The target was a NUDIX hydrolase from Streptomycetaceae, possibly a single domain of it: MVVPAPRLRRVALVVLLDRCRRTALLVQWAGAWAPLAGGVGFGSSYEVAAAAVARVRTGSAEVRYGAVVGHVWATGPAWSGTRVERRLLLAVPAGPLDAQAVRNLAEAGPLPARWWTAAELRESGVPVRPPELPEVVDGYLDGRLPDGPLTLDWR

The starting design was an 87-residue minibinder: GLHKDDKLIITEKKRGDGSYIVHVIFKPAGYPYEFITLDFIASDKKDVERLKKLFYDNMKVFKEESLRDVALPSYEKIYKLVEENFN

Predicted starting complex, target first:
Amino acid sequence: MVVPAPRLRRVALVVLLDRCRRTALLVQWAGAWAPLAGGVGFGSSYEVAAAAVARVRTGSAEVRYGAVVGHVWATGPAWSGTRVERRLLLAVPAGPLDAQAVRNLAEAGPLPARWWTAAELRESGVPVRPPELPEVVDGYLDGRLPDGPLTLDWR
Amino acid sequence: GLHKDDKLIITEKKRGDGSYIVHVIFKPAGYPYEFITLDFIASDKKDVERLKKLFYDNMKVFKEESLRDVALPSYEKIYKLVEENFN
Repeated sequence: MVVPAPRLRRVALVVLLDRCRRTALLVQWAGAWAPLAGGVGFGSSYEVAAAAVARVRTGSAEVRYGAVVGHVWATGPAWSGTRVERRLLLAVPAGPLDAQAVRNLAEAGPLPARWWTAAELRESGVPVRPPELPEVVDGYLDGRLPDGPLTLDWR
Repeated sequence: GLHKDDKLIITEKKRGDGSYIVHVIFKPAGYPYEFITLDFIASDKKDVERLKKLFYDNMKVFKEESLRDVALPSYEKIYKLVEENFN
């Protein structure tokens, strides 16, 4: 007998930041710009998953995490009973990124990727998922994020 | 199709009641999901090995499900496939 478990699936959304340039690395997916993502294993944590996502992208374990700033609830198909929780985590490299590292990170995968400032995202009008992402990025970089989770809308 | 850098990692841990929790991780190359995790409970080791084979033989379906809806992946085809092979 094989049955699905757990009934809640958790996904870490990971924004790699470049604090000096005030940019966030996003990838283009399904008509929108979105953070990197990785699943949270049963019995594991969002922080462990976020470290793994960052390590895969950077090839390094030196990425530091920012605040956990939100999550969105969604449910899967009725037959599975599976729900999806997402939390956004901000990751900051241990040290400054030089220009070559910035380019290498944007070019590391086959999806279009780009470093964006929050201002660029707002001014361009490109679709962003979650839509609160520019405010979250600016809030973190300005030291204005509230303690604890925020409710985000995944659209 | 499948990419040479797509990875499937399957591990299991025996539970106190003699069943197994099976962790299935798919790391599709080049998507915003750097890896994807599904978990199952298998009654015995024989079912663990059958489940591993099922996922290895169906990596393309796994990738297709992952690509269909990044915001709310349901994995409906995967769960249906498991039900059909173990029901």

The site ran from the target's N-terminal strand, around Val2 and Pro4, across a surface mixing greasy side chains (Trp29, Val53, Trp79, Val84, Trp154) with arginines (Arg7, Arg9, Arg86, Arg129) and a glycine-rich stretch around Gly39. All structures and effects here came from computer prediction, and none was confirmed by experiment.

Each design was made from, and compared with, the best binder so far, called the template. The first template was the starting design, which could not be placed on the target with confidence.

## Design 1: larger side chains

With p.Gly30Met/p.Ala42Trp/p.Leu51Tyr, the binder was predicted to bind more weakly. The substitutions added bulk to a loop, the third strand and the first helix. Neither version docked convincingly, so there were no contacts to explain the loss, and the template stayed.

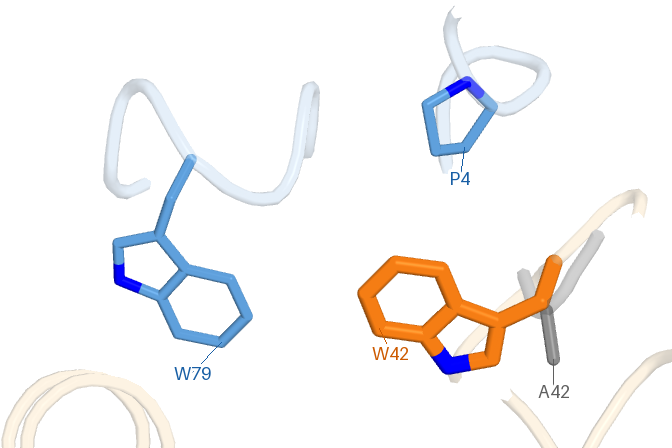
The binder's p.Ala42Trp near target Pro4 and Trp79, with the old side chain gray, the new one orange and target residues blue. Throughout, dashed lines are the polar contacts of just the one model drawn; the discussion ignores those that don't recur across predictions.

## Design 2: two strands

The pair p.Ile21Tyr/p.Thr37Ile also weakened predicted binding. It put an aromatic ring on the second strand and traded a hydroxyl for hydrocarbon on the third. The binder's position remained uncertain, and both were dropped.

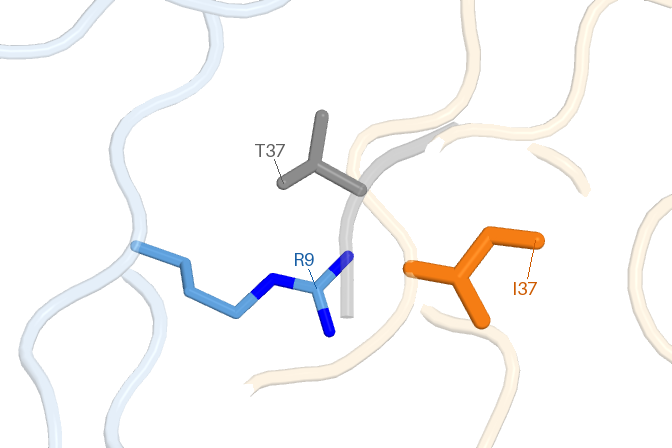
The binder's p.Thr37Ile beside target Arg9.

## Design 3: redistributing bulk

A binder carrying p.Ala42Leu/p.Leu51Ala/p.Leu72Phe was expected to bind more weakly than the template. The third strand and a loop gained hydrophobic bulk while the first helix lost some, but no dependable interface appeared.

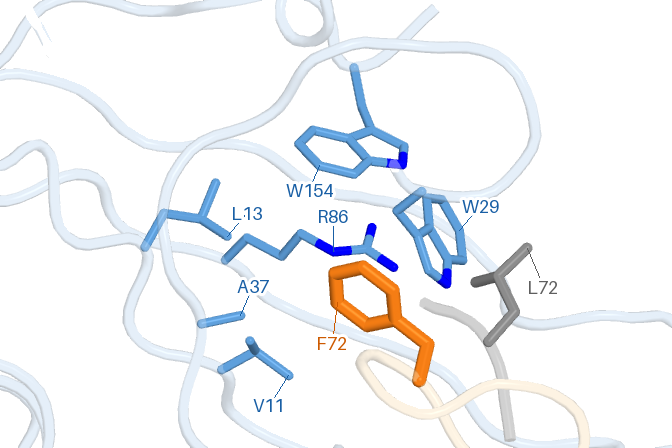
The binder's p.Leu72Phe among target residues including Trp29, Arg86 and Trp154.

## Design 4: the second helix and its approach

Next came p.Ala71Leu/p.Val82Asn/p.Glu83Asp, with weaker predicted binding. Leucine enlarged a loop residue, while asparagine and aspartate, both less suited to helices than glutamate, entered the second helix. Without a settled pose, the cause stayed unclear.

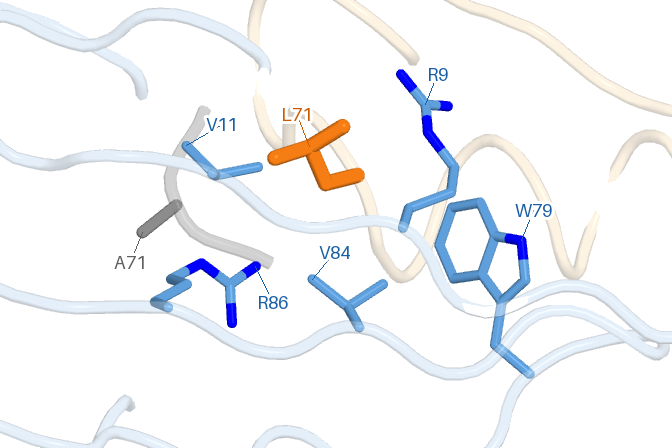
The binder's p.Ala71Leu near target Val11, Trp79, Val84 and Arg86.

## Design 5: moving a charge

Predicted binding weakened with p.Phe40Lys/p.Lys80Ile. The third strand exchanged a ring for a positive charge, and the second helix exchanged a charge for a greasy branch. No trustworthy contacts emerged, and the template was kept.

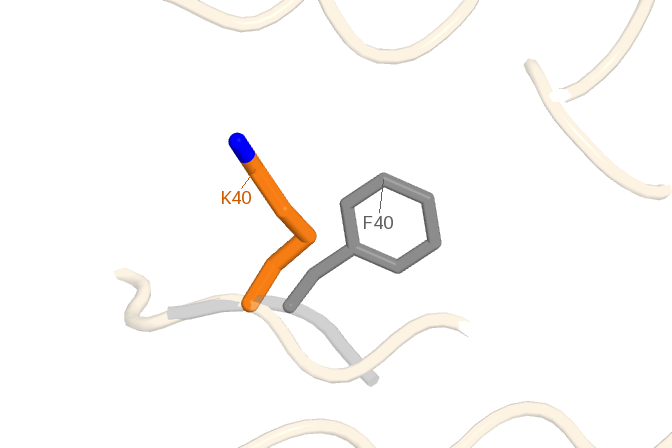
The binder's p.Phe40Lys, with no target residue near enough to draw.

## Design 6: prolines in and out

The combination p.Phe40Pro/p.Pro73Tyr/p.Glu83Val was predicted to bind more weakly. It moved proline from a loop to the third strand and put valine in the second helix. Proline lacks the backbone NH used in strand pairing, a possible cost, though the uncertain docking could not confirm this.

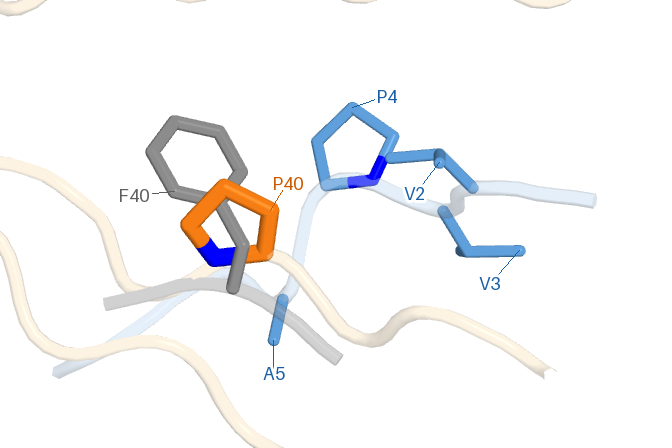
The binder's p.Phe40Pro beside target Val2, Val3, Pro4 and Ala5.

## Design 7: a greasier loop and strand

For p.Pro32Ile/p.Glu34Tyr/p.Asp39Trp, the prediction was again weaker binding. Aromatics replaced acids in the third strand and the loop before it, which also lost a proline. The extra hydrophobic surface did not settle the binder onto the target.

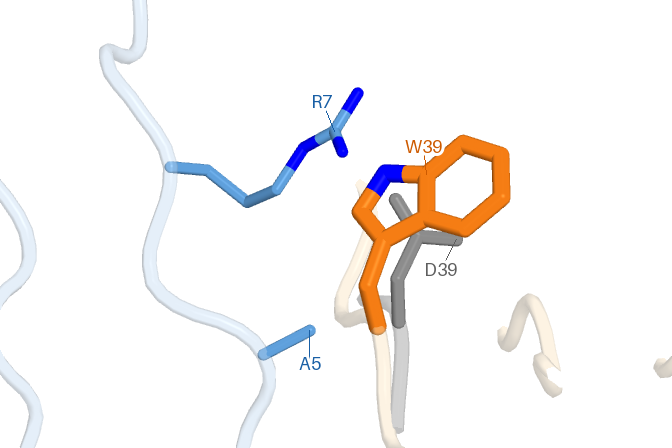
The binder's p.Asp39Trp near target Ala5 and Arg7.

## Design 8: rearranging tyrosines

The substitutions p.Tyr33Val/p.Ala42Tyr/p.Tyr79His left the binder predicted to bind more weakly. Tyrosines left a loop and the second helix, and one arrived on the third strand. With no reliable placement, none could be singled out.

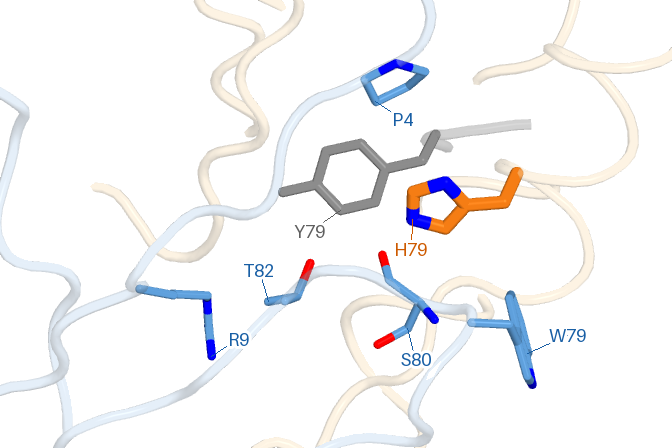
The binder's p.Tyr79His near target Pro4, Arg9, Trp79, Ser80 and Thr82.

## Design 9: tryptophan in new company

Combined as p.Asp39Trp/p.Leu67Ile, the strand tryptophan again came with weaker predicted binding. Its partner was a conservative swap in the first helix, which cast suspicion on the tryptophan, although no credible interface showed why.

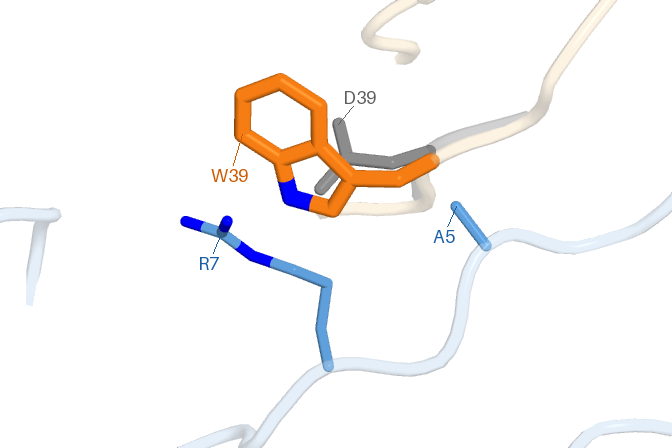
The binder's p.Asp39Trp with target Ala5 and Arg7.

## Design 10: a longer acid

The design with p.Asp39Glu/p.Tyr79Asn/p.Phe86Trp was expected to bind more weakly. It kept the strand's negative charge on a longer arm, while shrinking one side chain of the second helix and enlarging another. Docking stayed ambiguous.

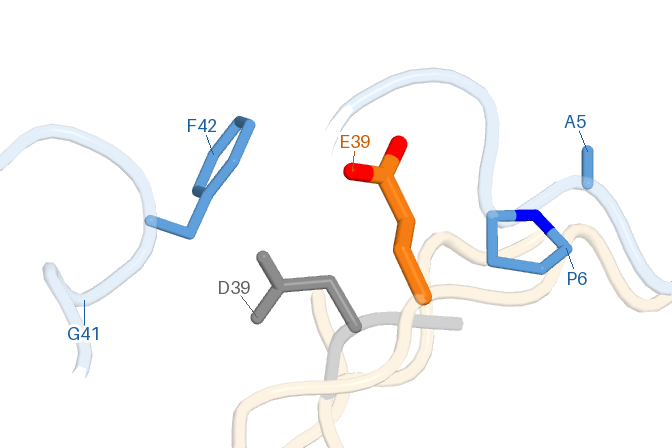
The binder's p.Asp39Glu near target Ala5, Pro6, Gly41 and Phe42.

## Design 11: fewer acids

Weaker binding was also predicted for p.Asp39Ser/p.Ala42Ile/p.Glu76Lys. The third strand lost an acid and gained hydrophobic bulk, and a charge was reversed in the second helix. Added positive charge might suit an arginine-rich site poorly, but no firm pose supported that idea. The starting design remained the template.

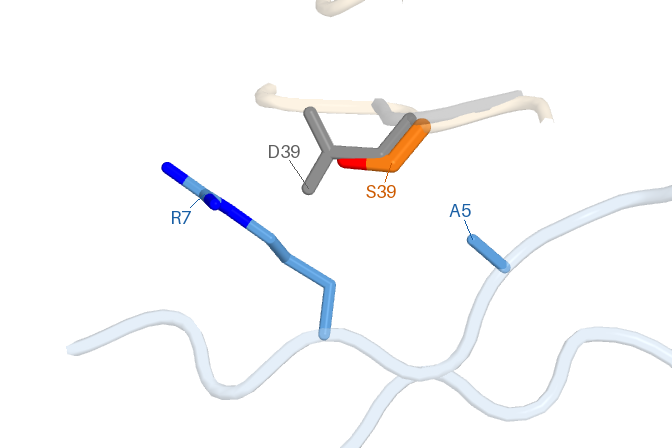
The binder's p.Asp39Ser near target Ala5 and Arg7.

## Design 12: more acids

With p.Lys27Glu/p.Thr37Glu/p.Arg68Lys, the binder was predicted to bind more tightly, and it became the template. It now had a definite pose, in which Glu37 on the third strand lay against target Arg7 and formed a salt bridge with it.

Binder Glu27 on the second strand and Lys68 in the first helix made no consistent target contact. Glu37 was therefore the likeliest contributor, offering a charge that the earlier threonine and isoleucine lacked, though its effect was not isolated.

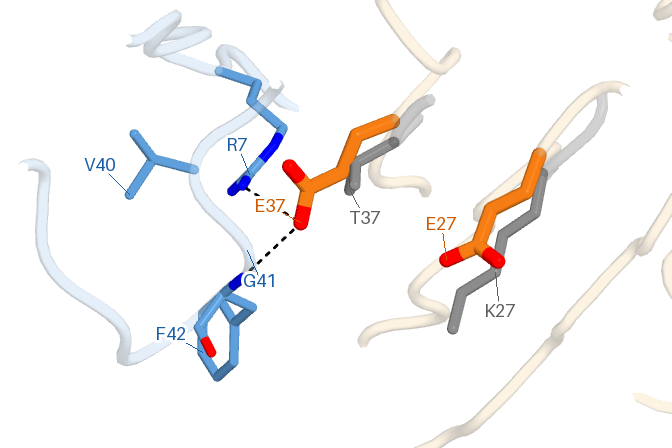
The binder's p.Thr37Glu and p.Lys27Glu, with target Arg7, Val40, Gly41 and Phe42.

## Design 13: an acid changes loops

The set p.Glu34Ala/p.Phe55Leu/p.Leu72Asp tightened predicted binding further and was carried forward. Binder Glu34 had touched target Val11 and paired with Arg86, contacts that alanine gave up. In another loop, binder Leu72 had rested on target Ala74, Thr75, Gly76 and Val84. Its replacement, Asp72, took over the salt bridge to Arg86 and leaned on target Trp154. Position 55, in the first helix, had no lasting target contact either way.

The binder also shifted. Its Tyr33 left target Val27, Ala37 and Leu111 for Gly38 and Val53, adding a backbone hydrogen bond with Gly39. Relocating the acid may have allowed a better overall fit.

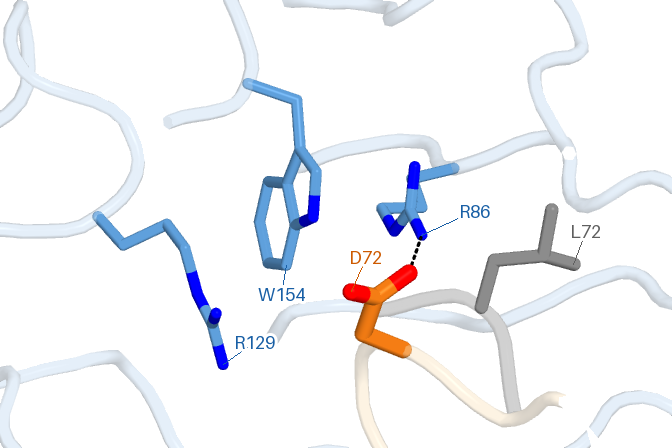
The binder's p.Leu72Asp with target Arg86, Arg129 and Trp154.

## Design 14: beside the target's N-terminus

The pair p.Ile41Arg/p.Asp47Ile was predicted to bind more tightly and became the next template. On the third strand, Arg41 kept isoleucine's backbone hydrogen bond with target Val3 but lost its packing against Ala5. In the first helix, Asp47 had hydrogen-bonded to the backbone of target Met1 and touched Val2, whereas Ile47 only grazed them. These thinner contacts did not explain the gain.

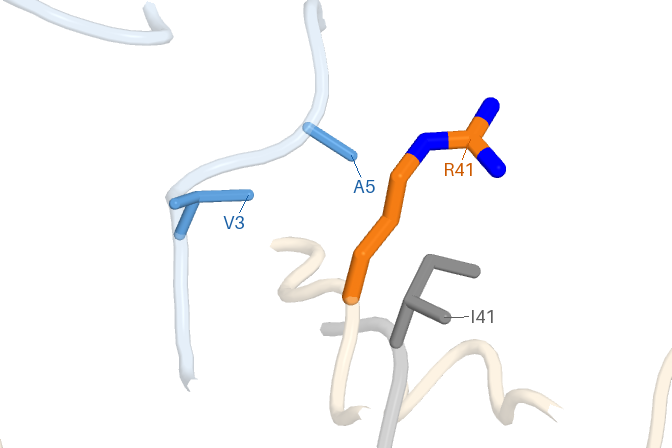
The binder's p.Ile41Arg beside target Val3 and Ala5.

## Design 15: two rings and an alanine

After p.Tyr33Gly/p.Phe40Trp/p.Ala71Asp, the binder was predicted to bind far more weakly, so the template stood. Binder Tyr33 had covered target Gly38, Val53 and Val56 and bonded to the Gly39 backbone, while glycine merely brushed Val11, Ala37 and Gly38. Binder Asp71 still touched target Trp154 but lost the hydrogen bond from alanine's backbone to Arg86. Binder Trp40 kept phenylalanine's contacts with target Val2 and Pro4 and added Val3.

The pose moved too, parting binder Phe35 from target Gly41 and binder Leu51 from target Val2. The two loop substitutions seemed the likelier causes, since each removed an anchor.

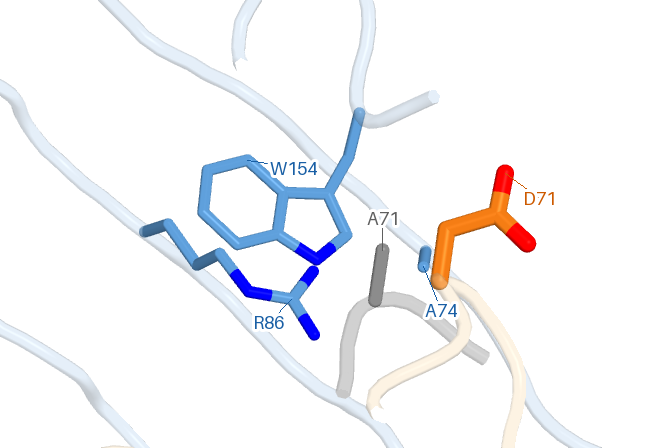
The binder's p.Ala71Asp near target Ala74, Arg86 and Trp154.

## Design 16: hydrophobic swaps in both helices

Tighter binding was predicted for p.Leu51Met/p.Phe86Leu, and both entered the template. Each position packed against target Val2 before and after. Binder Ile47 now joined them, binder Asn87 hydrogen-bonded to the Val2 backbone, and binder Asp69 reached target Trp29, although binder His23 lost its hydrogen bond to target Arg7.

Flexible methionine and smaller leucine may have let the helices close more snugly around the valine, but their shares could not be separated.

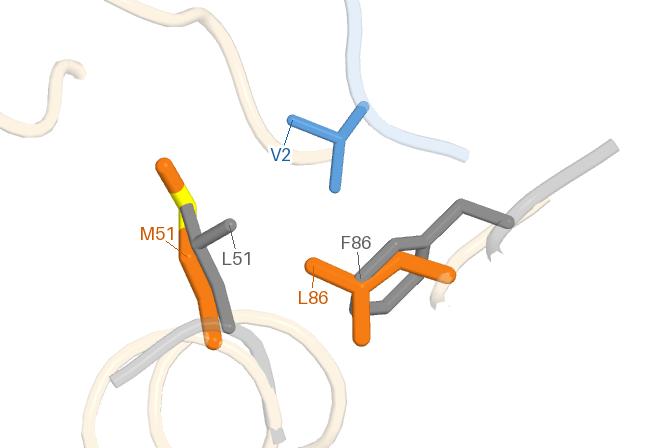
The binder's p.Phe86Leu and p.Leu51Met around target Val2.

## Design 17: polar and smaller residues

The design with p.Leu67Ala/p.Ala71Asp/p.Tyr79Asn was predicted to bind far more weakly and was discarded. It no longer docked in any dependable way. In the template, binder Leu67 only skimmed target Trp29, and binder Ala71 engaged target Arg86 and Trp154. Binder Tyr79 did more, packing against target Pro4, Trp79 and Ser80 and hydrogen-bonding to both the backbone and side chain of Thr82.

Asparagine was probably too short to do both jobs. However, Asp71 featured in both large losses, so it could have shared the blame.

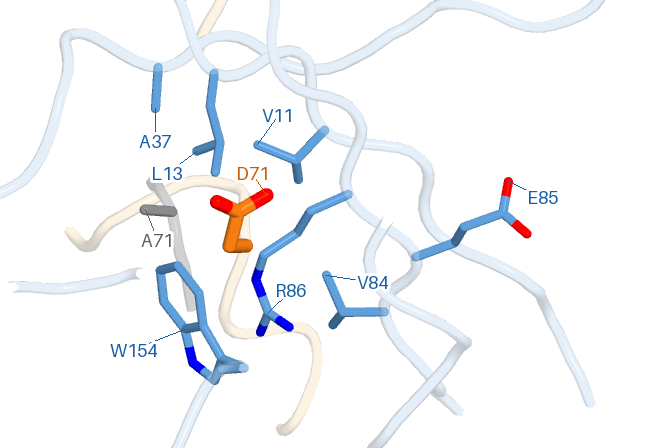
The binder's p.Ala71Asp among target residues including Val11, Val84, Arg86 and Trp154.

## Design 18: a ring and a charge reversal

With p.Phe35Leu/p.Arg41Glu, predicted binding was weaker, and the template was retained. Binder Phe35 had spread across target Arg9, Gly39, Val40 and Gly41, with its backbone hydrogen-bonded to Arg9. Leucine made only glancing contact with Arg9 and Gly41. Binder Glu41 preserved the backbone bond with target Val3.

Binder Glu37 gained a salt bridge and hydrogen bond to target Arg9, and binder Tyr33 reached target Val56, but binder Tyr75 and Tyr79 loosened their hold on target Thr82. Losing the flat ring plausibly mattered most, though the charge reversal could also have contributed.

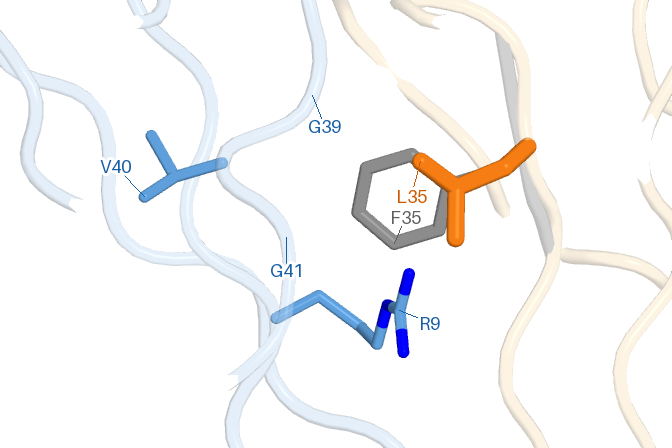
The binder's p.Phe35Leu with target Arg9, Gly39, Val40 and Gly41.

## What the target favored

Design 16 was the best overall, with a confidently modelled interface and far tighter predicted binding than the start. It combined the substitutions from designs 12, 13, 14 and 16.

Its sequence was: GLHKDDKLIITEKKRGDGSYIVHVIFEPAGYPYAFIELDFRASDKKIVERMKKLLYDNMKVFKEESLKDVADPSYEKIYKLVEENLN

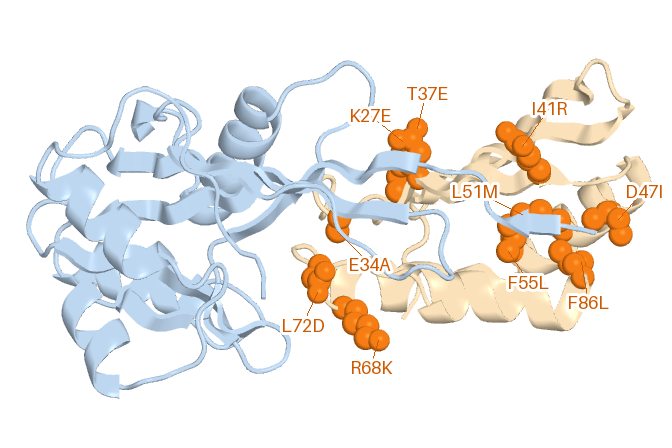
The final complex, with the target pale blue, the binder pale orange and side chains that differ from the start as orange spheres.

The predictions favored a binder whose third strand paired with the target's N-terminus, through backbone bonds from Asp39, Arg41 and the adjoining Ser43 to target Ala5, Val3 and Met1. Around target Val2, they favored a hydrophobic cradle of binder Phe40, Ile47, Met51, Val82 and Leu86.

The target's arginines were best met by acids: binder Glu37 and Asp39 at Arg7, Asp69 at Arg129, and Asp72 at both Arg86 and Arg129. Binder rings covered other patches, with Tyr33 and Phe35 on the glycine-rich stretch and Tyr79 between target Pro4, Trp79 and Thr82.

Since substitutions always came in groups, the warnings were inferences. The predictions argued against shrinking those three aromatics, replacing binder Asp39, or enlarging or charging binder Ala71. They favored acids placed within reach of an arginine, with the neighboring rings and backbone bonds left intact.